Client: The target is L-fuculose phosphate aldolase from Aquificota.

Target sequence: MNGEIIKEIIFTGEVLYREGLVNSHAGNISVREGDHLYITKTGSMLGYLKEDDIVKLPIFYETVKDRIASSELIVHREIYKNTEAKAVIHAHPVHAVVISFLTENIFVPVDNEGKLFVGEVPILDVEKPSGSKELAEKLSETFKNQNKKIVIVKKHGSFVIGNNLNQALKLTSDLEFCSKVFYLLKKR

Starting minibinder: SELDRTLSRYSRINARVLRLKDQLRALEKAGKGNSAEGQAVKAEIARLKRRMAVLQKKMQKLDQ

Modelled complex:
Amino acid sequence: MNGEIIKEIIFTGEVLYREGLVNSHAGNISVREGDHLYITKTGSMLGYLKEDDIVKLPIFYETVKDRIASSELIVHREIYKNTEAKAVIHAHPVHAVVISFLTENIFVPVDNEGKLFVGEVPILDVEKPSGSKELAEKLSETFKNQNKKIVIVKKHGSFVIGNNLNQALKLTSDLEFCSKVFYLLKKR
Amino acid sequence: SELDRTLSRYSRINARVLRLKDQLRALEKAGKGNSAEGQAVKAEIARLKRRMAVLQKKMQKLDQ
Repeated sequence: MNGEIIKEIIFTGEVLYREGLVNSHAGNISVREGDHLYITKTGSMLGYLKEDDIVKLPIFYETVKDRIASSELIVHREIYKNTEAKAVIHAHPVHAVVISFLTENIFVPVDNEGKLFVGEVPILDVEKPSGSKELAEKLSETFKNQNKKIVIVKKHGSFVIGNNLNQALKLTSDLEFCSKVFYLLKKR
Repeated sequence: SELDRTLSRYSRINARVLRLKDQLRALEKAGKGNSAEGQAVKAEIARLKRRMAVLQKKMQKLDQ
């Protein structure tokens, strides 16, 4: 078990929770190390993660231990199989989710920081938006084929990839901030 | 180990599938997705994905 990866996941979970990007039991985090990933277990509390809340699994084949991992494991695996991502964060940024009901297909930030750091964000509408093969395939195609790091899944939340966990965390936080600016301006 | 060798084979095939998908996307943007070249790329992707499925099951059996 790589102790530095575990510390990064625990810290990231704490920040996500502190910023209100997840509620008590929502969200999941993973980091790639070679042909394996470290992922948060099903039912874990991202704001209070311990080492035992994290499991190491192979990327390219299924194991009996898969069932203790997040229900989004299939999504995280598919992303790593099809992209250069080293980290994946699934969160529930409320204003980003609200915008996905107000805006079709693509969210474009209106503030300068949002335009610079977030850019255009695809909004994905899938029939089975949680832990499904459909979601896994469509997300991975969007990240790879559109060269994106941030995607909003309508009715569900955000998926963000990064070259490292800190980058994925920053982008998740930036997404919610610019989404809130957009929403508050539109609400006038 | 046999698991390591099987994983290496799977990884190489996966990398080739990703390159073929990039190639197919370029052909589709050029209006050639249904051309003879486009159809050949689609067929090769399908063939390689079937091989990957076999290797994936093998890795599941080899994992201790």

Consultant: The structures and binding outcomes here all come from computer models, not measurements.

Client: What do the binder substitutions D22T, R25K and M59R do?

Consultant: Computed binding drops sharply. Originally, D22 grazes target K144, R25 rests against target N145, and M59 lies against target Y61. Placing a charge beside that aromatic ring may be costly, but the variant has no reliable bound arrangement, so its contacts are unknown.

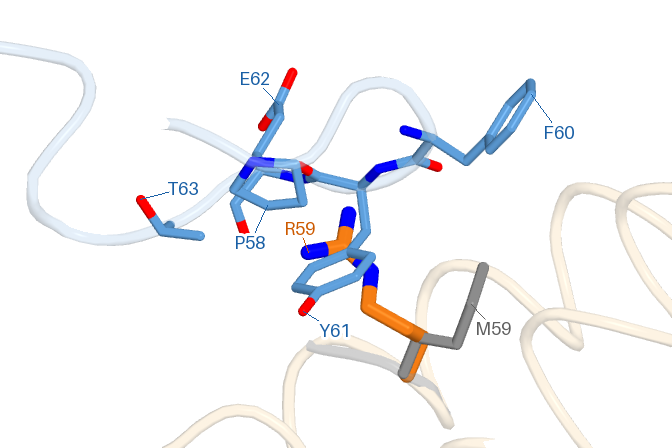
M59R overlaid on the earlier pose near target F60, Y61 and E62, with the old side chain gray, the new one orange and target residues blue. Here and below, any dashes link polar atoms that lie close in one sampled model; a bond that most other predictions lack is treated as absent in the text.

Client: What about L3F and L7E in the starting design's first helix?

Consultant: This design is predicted to bind far worse. Beforehand, L3 touches target Y61, and L7 sits against target D35 and F60. Glutamate could repel D35, though the new pose is uncertain and the bulkier F3 may also contribute.

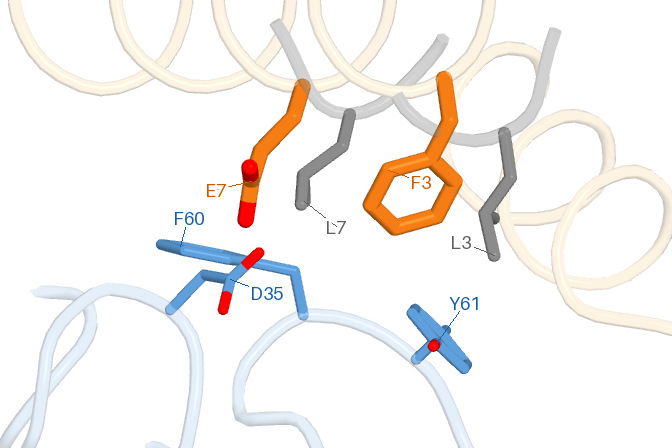
L7E and L3F with target D35, F60 and Y61.

Client: And R25G with D63M?

Consultant: Computed binding goes far down, so the starting design stays. Glycine removes the side chain that meets target N145 and tends to loosen helices, while methionine replaces an aspartate lying against target Y61. The variant cannot be placed dependably, leaving the cause open.

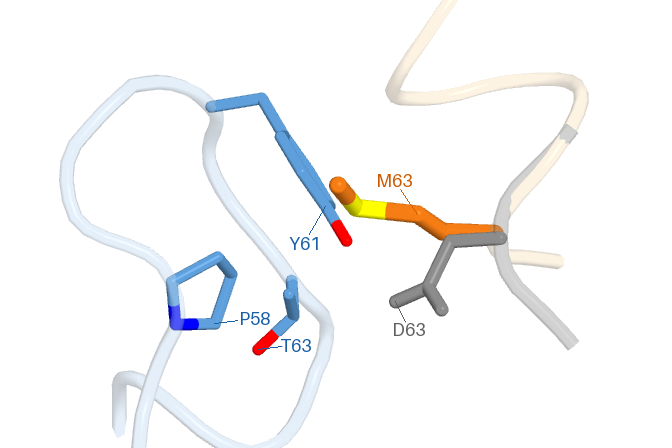
D63M superimposed on the earlier pose, with target P58, Y61 and T63.

Client: How does K29Q with Q60S fare?

Consultant: It is predicted to bind better and becomes the best design so far. On the second helix, Q60 leans on target Y61, whereas the smaller S60 hydrogen-bonds to the backbone of target E62. Binder Q56 also loses its packing against Y61. Position 29 makes no lasting contact either way, so the new bond is the likelier explanation, though it is not isolated.

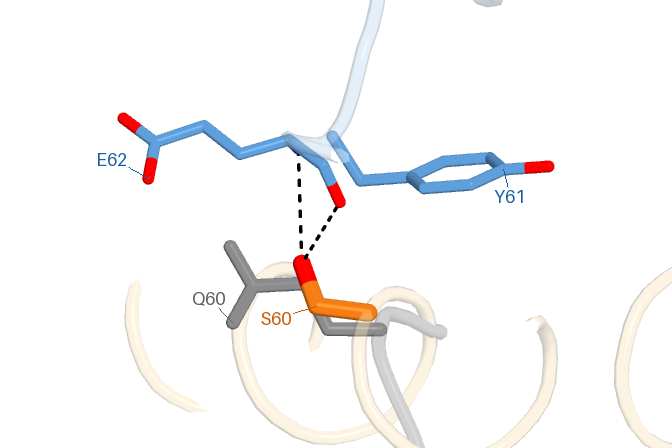
Q60S beside target Y61 and E62.

Client: Suppose that design also gets R25Y, E28R and Q56A.

Consultant: Computed binding goes up greatly, and all three carry forward. Y25 still lies against target N145, without arginine's hydrogen bond. R28 forms a salt bridge with target E141, where E28 had no stable partner. A56 trades a hydrogen bond to target F60's backbone for packing against target Y61.

Elsewhere, binder L18 now meets target K144, binder D22 forms a salt bridge with that lysine, and binder K21 hydrogen-bonds to target N82. The whole binder may seat better, but no single substitution can take the credit.

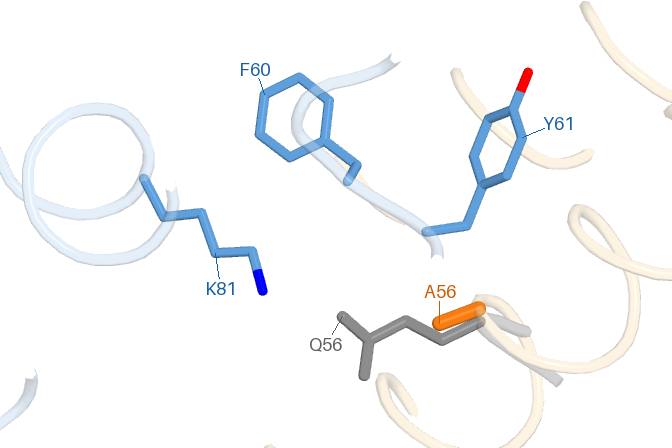
Q56A with target F60, Y61 and K81.

Client: What happens with D4E and D22S?

Consultant: The design is predicted to bind much worse. Position 4 has no steady partner in either form. Position 22 gives up its salt bridge to target K144 and hydrogen-bonds to target N166 in a shifted pose. Binder L18 and A56 also lose their packing, so the cost may come from the broader rearrangement.

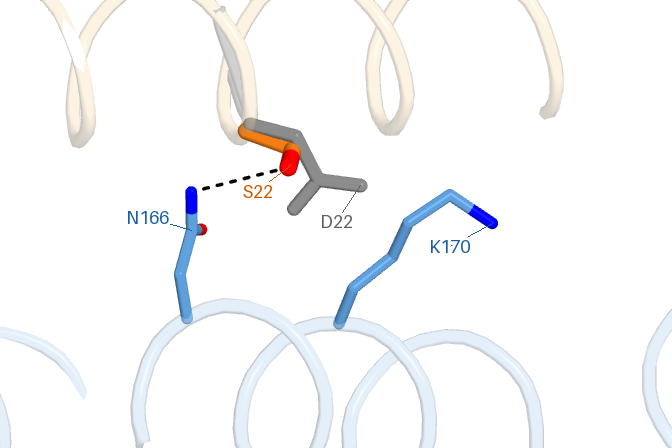
D22S near target N166 and K170, with the old binder overlaid on the new pose.

Client: How about L7V, L18G and A56K?

Consultant: Computed binding falls steeply. V7 keeps target D35 but loses target F60. G18 only brushes target K144, where leucine packed against both it and target N82, and binder K21 loses its bond to N82. K56 keeps target Y61 and forms a salt bridge with target E62, but approaches the positive target K81. Binder S11 and M59 gain contact with F60, apparently too little to compensate.

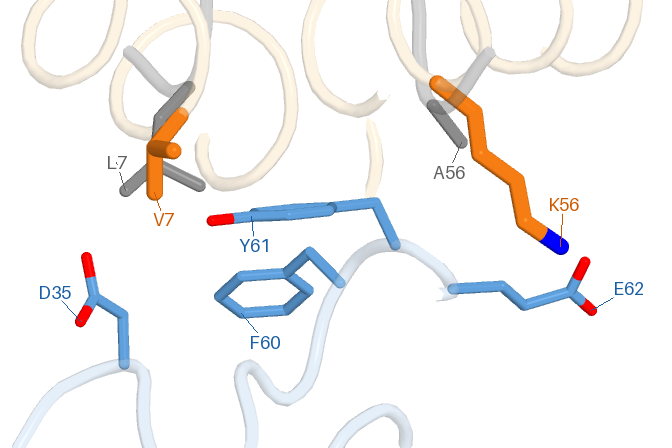
A56K and L7V with target D35, F60, Y61 and E62.

Client: What do N14W and M59V give?

Consultant: A design predicted to bind far worse, with no trustworthy pose. In the best design so far, N14 hydrogen-bonds to target K81's backbone and M59 rests on target Y61. Tryptophan may be too large for that polar contact, and valine is shorter and less suited to helices than methionine.

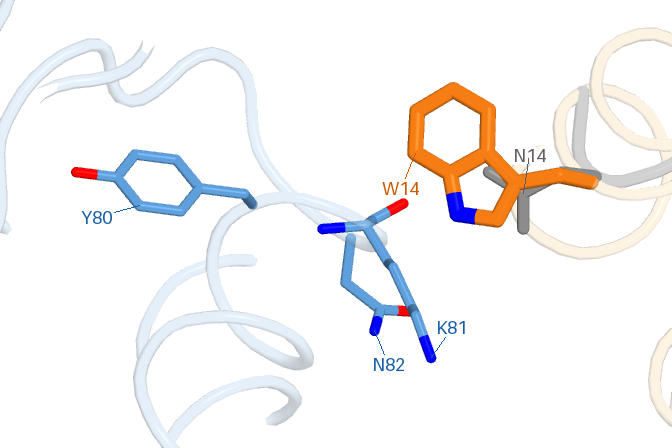
N14W placed on the earlier pose beside target Y80, K81 and N82.

Client: And L18F with R28T?

Consultant: Computed binding goes down heavily. F18 contacts target N82 and K144 just as leucine does, while T28 loses the salt bridge to target E141. That loss is the visible difference, although a rigid ring at position 18 could also fit less well.

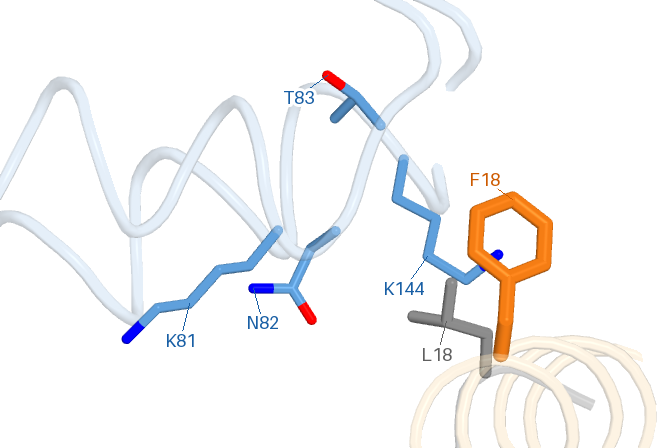
L18F among target K81, N82, T83 and K144.

Client: What if L18V, Y25R, A56Q and S60Q come together?

Consultant: That combination is predicted to bind much worse. R25, Q56 and Q60 are the starting residues, and they resume their contacts with target N145, F60 and Y61. V18 only skims target K81, N82 and K144. Hydrogen bonds from binder K21 to target N82 and binder D63 to target Y61 disappear. Undoing earlier gains may matter as much as shortening residue 18.

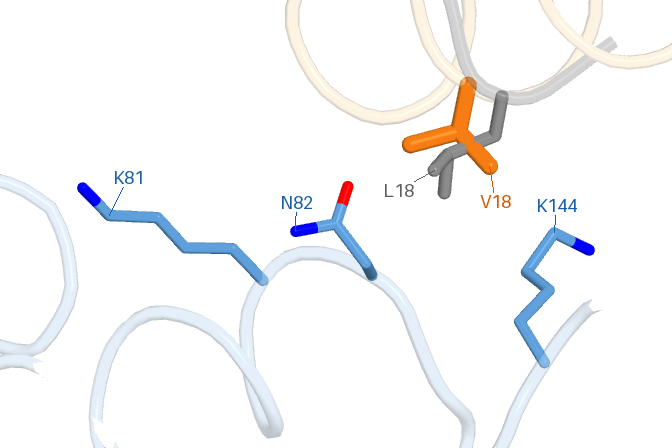
L18V near target K81, N82 and K144.

Client: How do L7I and D63R compare with the best design so far?

Consultant: Computed binding is far lower, and no clear pose emerges. L7 normally fits against target D35 and F60, while D63 both touches and hydrogen-bonds to target Y61. Isoleucine branches differently, and arginine cannot accept a side-chain hydrogen bond as aspartate can, so either could disturb the fit.

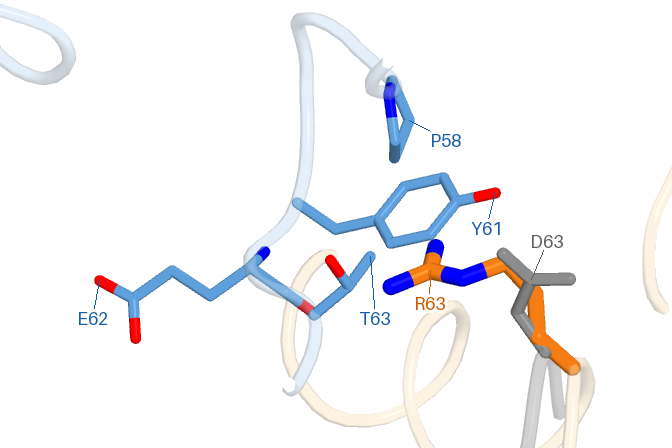
D63R overlaid on the earlier pose, with target Y61, E62 and T63.

Client: What about S11R, L18V, D22S and M52L?

Consultant: Computed binding goes up, making this the best design so far. Unlike serine, R11 reaches target F60 and forms a salt bridge with target D35, despite the positive target R32 nearby. V18 keeps target N82 but releases target K144, and S22 swaps its K144 salt bridge for a hydrogen bond to target N145. Position 52 has no lasting contact before or after.

Binder K21 and K49 gain salt bridges to target E78 and E137, respectively, and binder Y25 adds target Q146. L18V and D22S each appeared in poorer designs, which suggests that the accompanying substitutions matter.

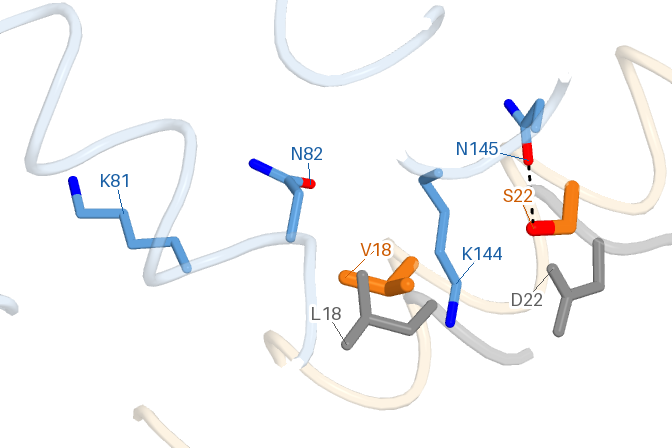
L18V and D22S with target K81, N82, K144 and N145.

Client: From there, what do V18Q, M59F and S60N do?

Consultant: The result is predicted to bind far worse. The substitutions alter V18 against target N82, M59 against target F60 and Y61, and S60 at target E62's backbone. Each replacement is larger, so crowding is plausible, but the pose is too uncertain to show it.

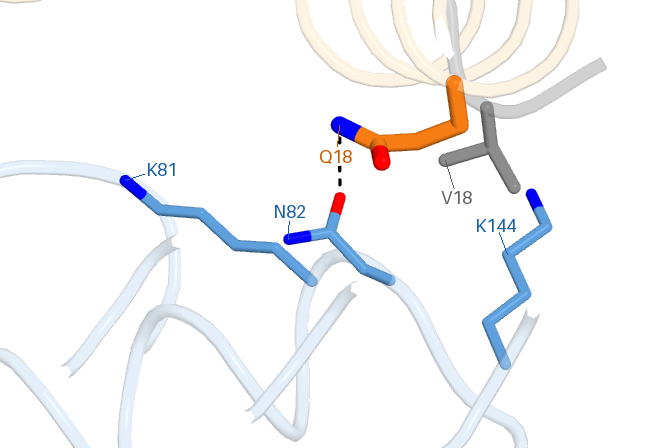
V18Q beside target K81, N82 and K144.

Client: And L7T with R11T?

Consultant: Computed binding is about unchanged, so L7 and R11 stay. T7 preserves leucine's contacts with target D35 and F60. T11 loses the D35 salt bridge and hardly reaches F60, while binder S60 gains contact with target Y61. The bridge therefore seems dispensable here, perhaps because repulsion from target R32 offsets it.

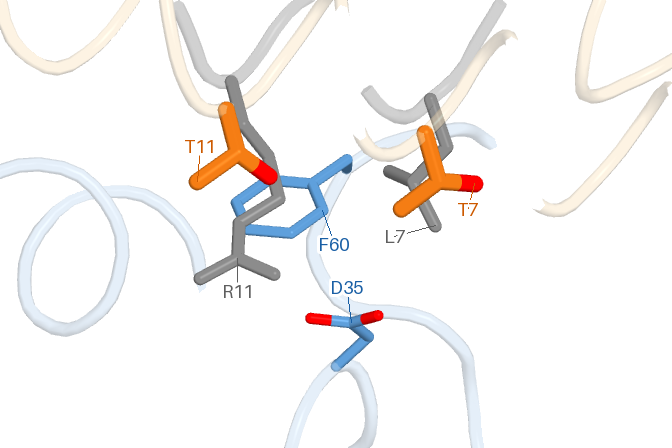
L7T and R11T with target D35 and F60.

Client: What comes of R11H, A56L and D63L?

Consultant: Computed binding plunges, and the binder has no dependable placement. R11 had engaged target D35 and F60, but its removal was just tolerated. Histidine could still fit badly, L56 could crowd target F60 and Y61 where alanine lightly touches them, and L63 cannot reproduce aspartate's hydrogen bond to Y61.

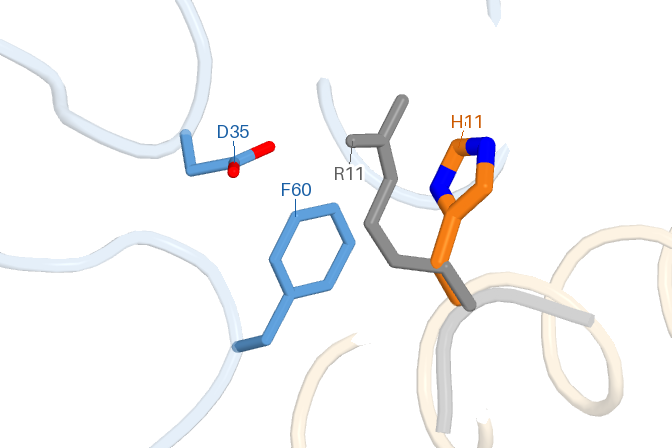
R11H superimposed on the earlier pose near target D35 and F60.

Client: How about Y10M, Y25N and K49R?

Consultant: This one is predicted to bind worse. M10 keeps tyrosine's contact with target F60. The shorter N25 retains target N145 but loses target Q146, and R49 drops the salt bridge to target E137 despite keeping its charge. Binder N14 gains F60, but binder L3 leaves target Y61 and binder S22 loses its bond to N145. These scattered losses may add up.

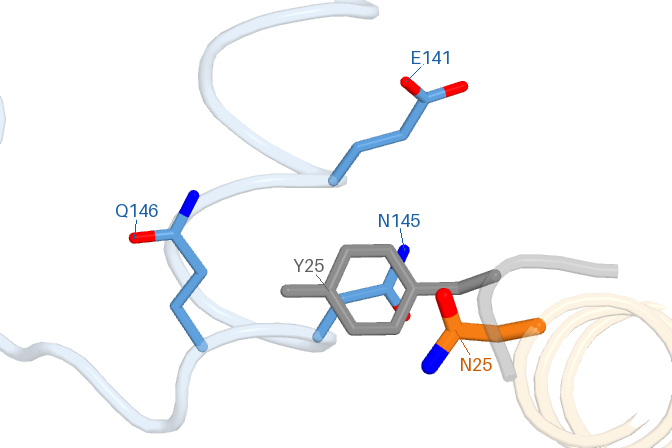
Y25N with target E141, N145 and Q146.

Client: Which design is best overall?

Consultant: The one carrying S11R, L18V, D22S, R25Y, E28R, K29Q, M52L, Q56A and Q60S. It is predicted to bind far better than the start, with a confidently modelled interface.

Final sequence: SELDRTLSRYRRINARVVRLKSQLYALRQAGKGNSAEGQAVKAEIARLKRRLAVLAKKMSKLDQ

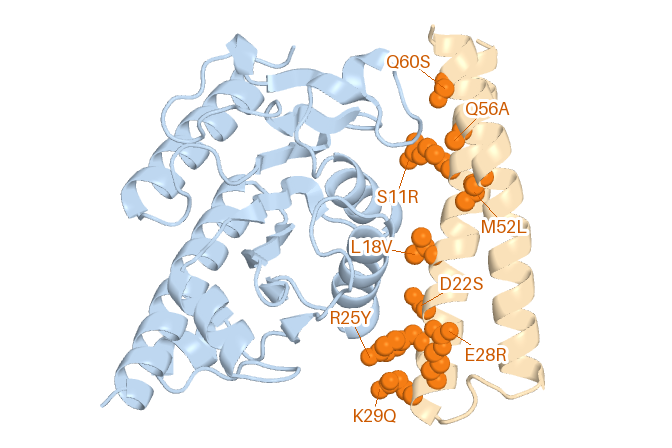
The whole final complex, with the target pale blue, the binder pale orange and side chains that differ from the start as orange spheres.

Client: What does this target want from a binder?

Consultant: The predictions favor covering target F60 and Y61 with the largely nonpolar binder residues L3, L7, Y10 and M59, although threonine also serves at 7. Nearby, they favor a small A56, S60 bonding to target E62's backbone, and D63 bonding to Y61.

Along the binder's first helix, they favor N14 bonding to target K81's backbone, an aliphatic residue at 18 against target N82, and a small polar S22 and aromatic Y25 at target N145. Binder K21 and K49 complement the acidic target E78 and E137. The arginines are less certain: R11 appears replaceable, and R28's salt bridge is not among the final contacts.

The predictions disfavor designs with an acid at 7, glycine at 18 or 25, more bulk at 14, 56 or 60, or replacements for M59 and D63. Those substitutions always came with others, so each warning is an inference.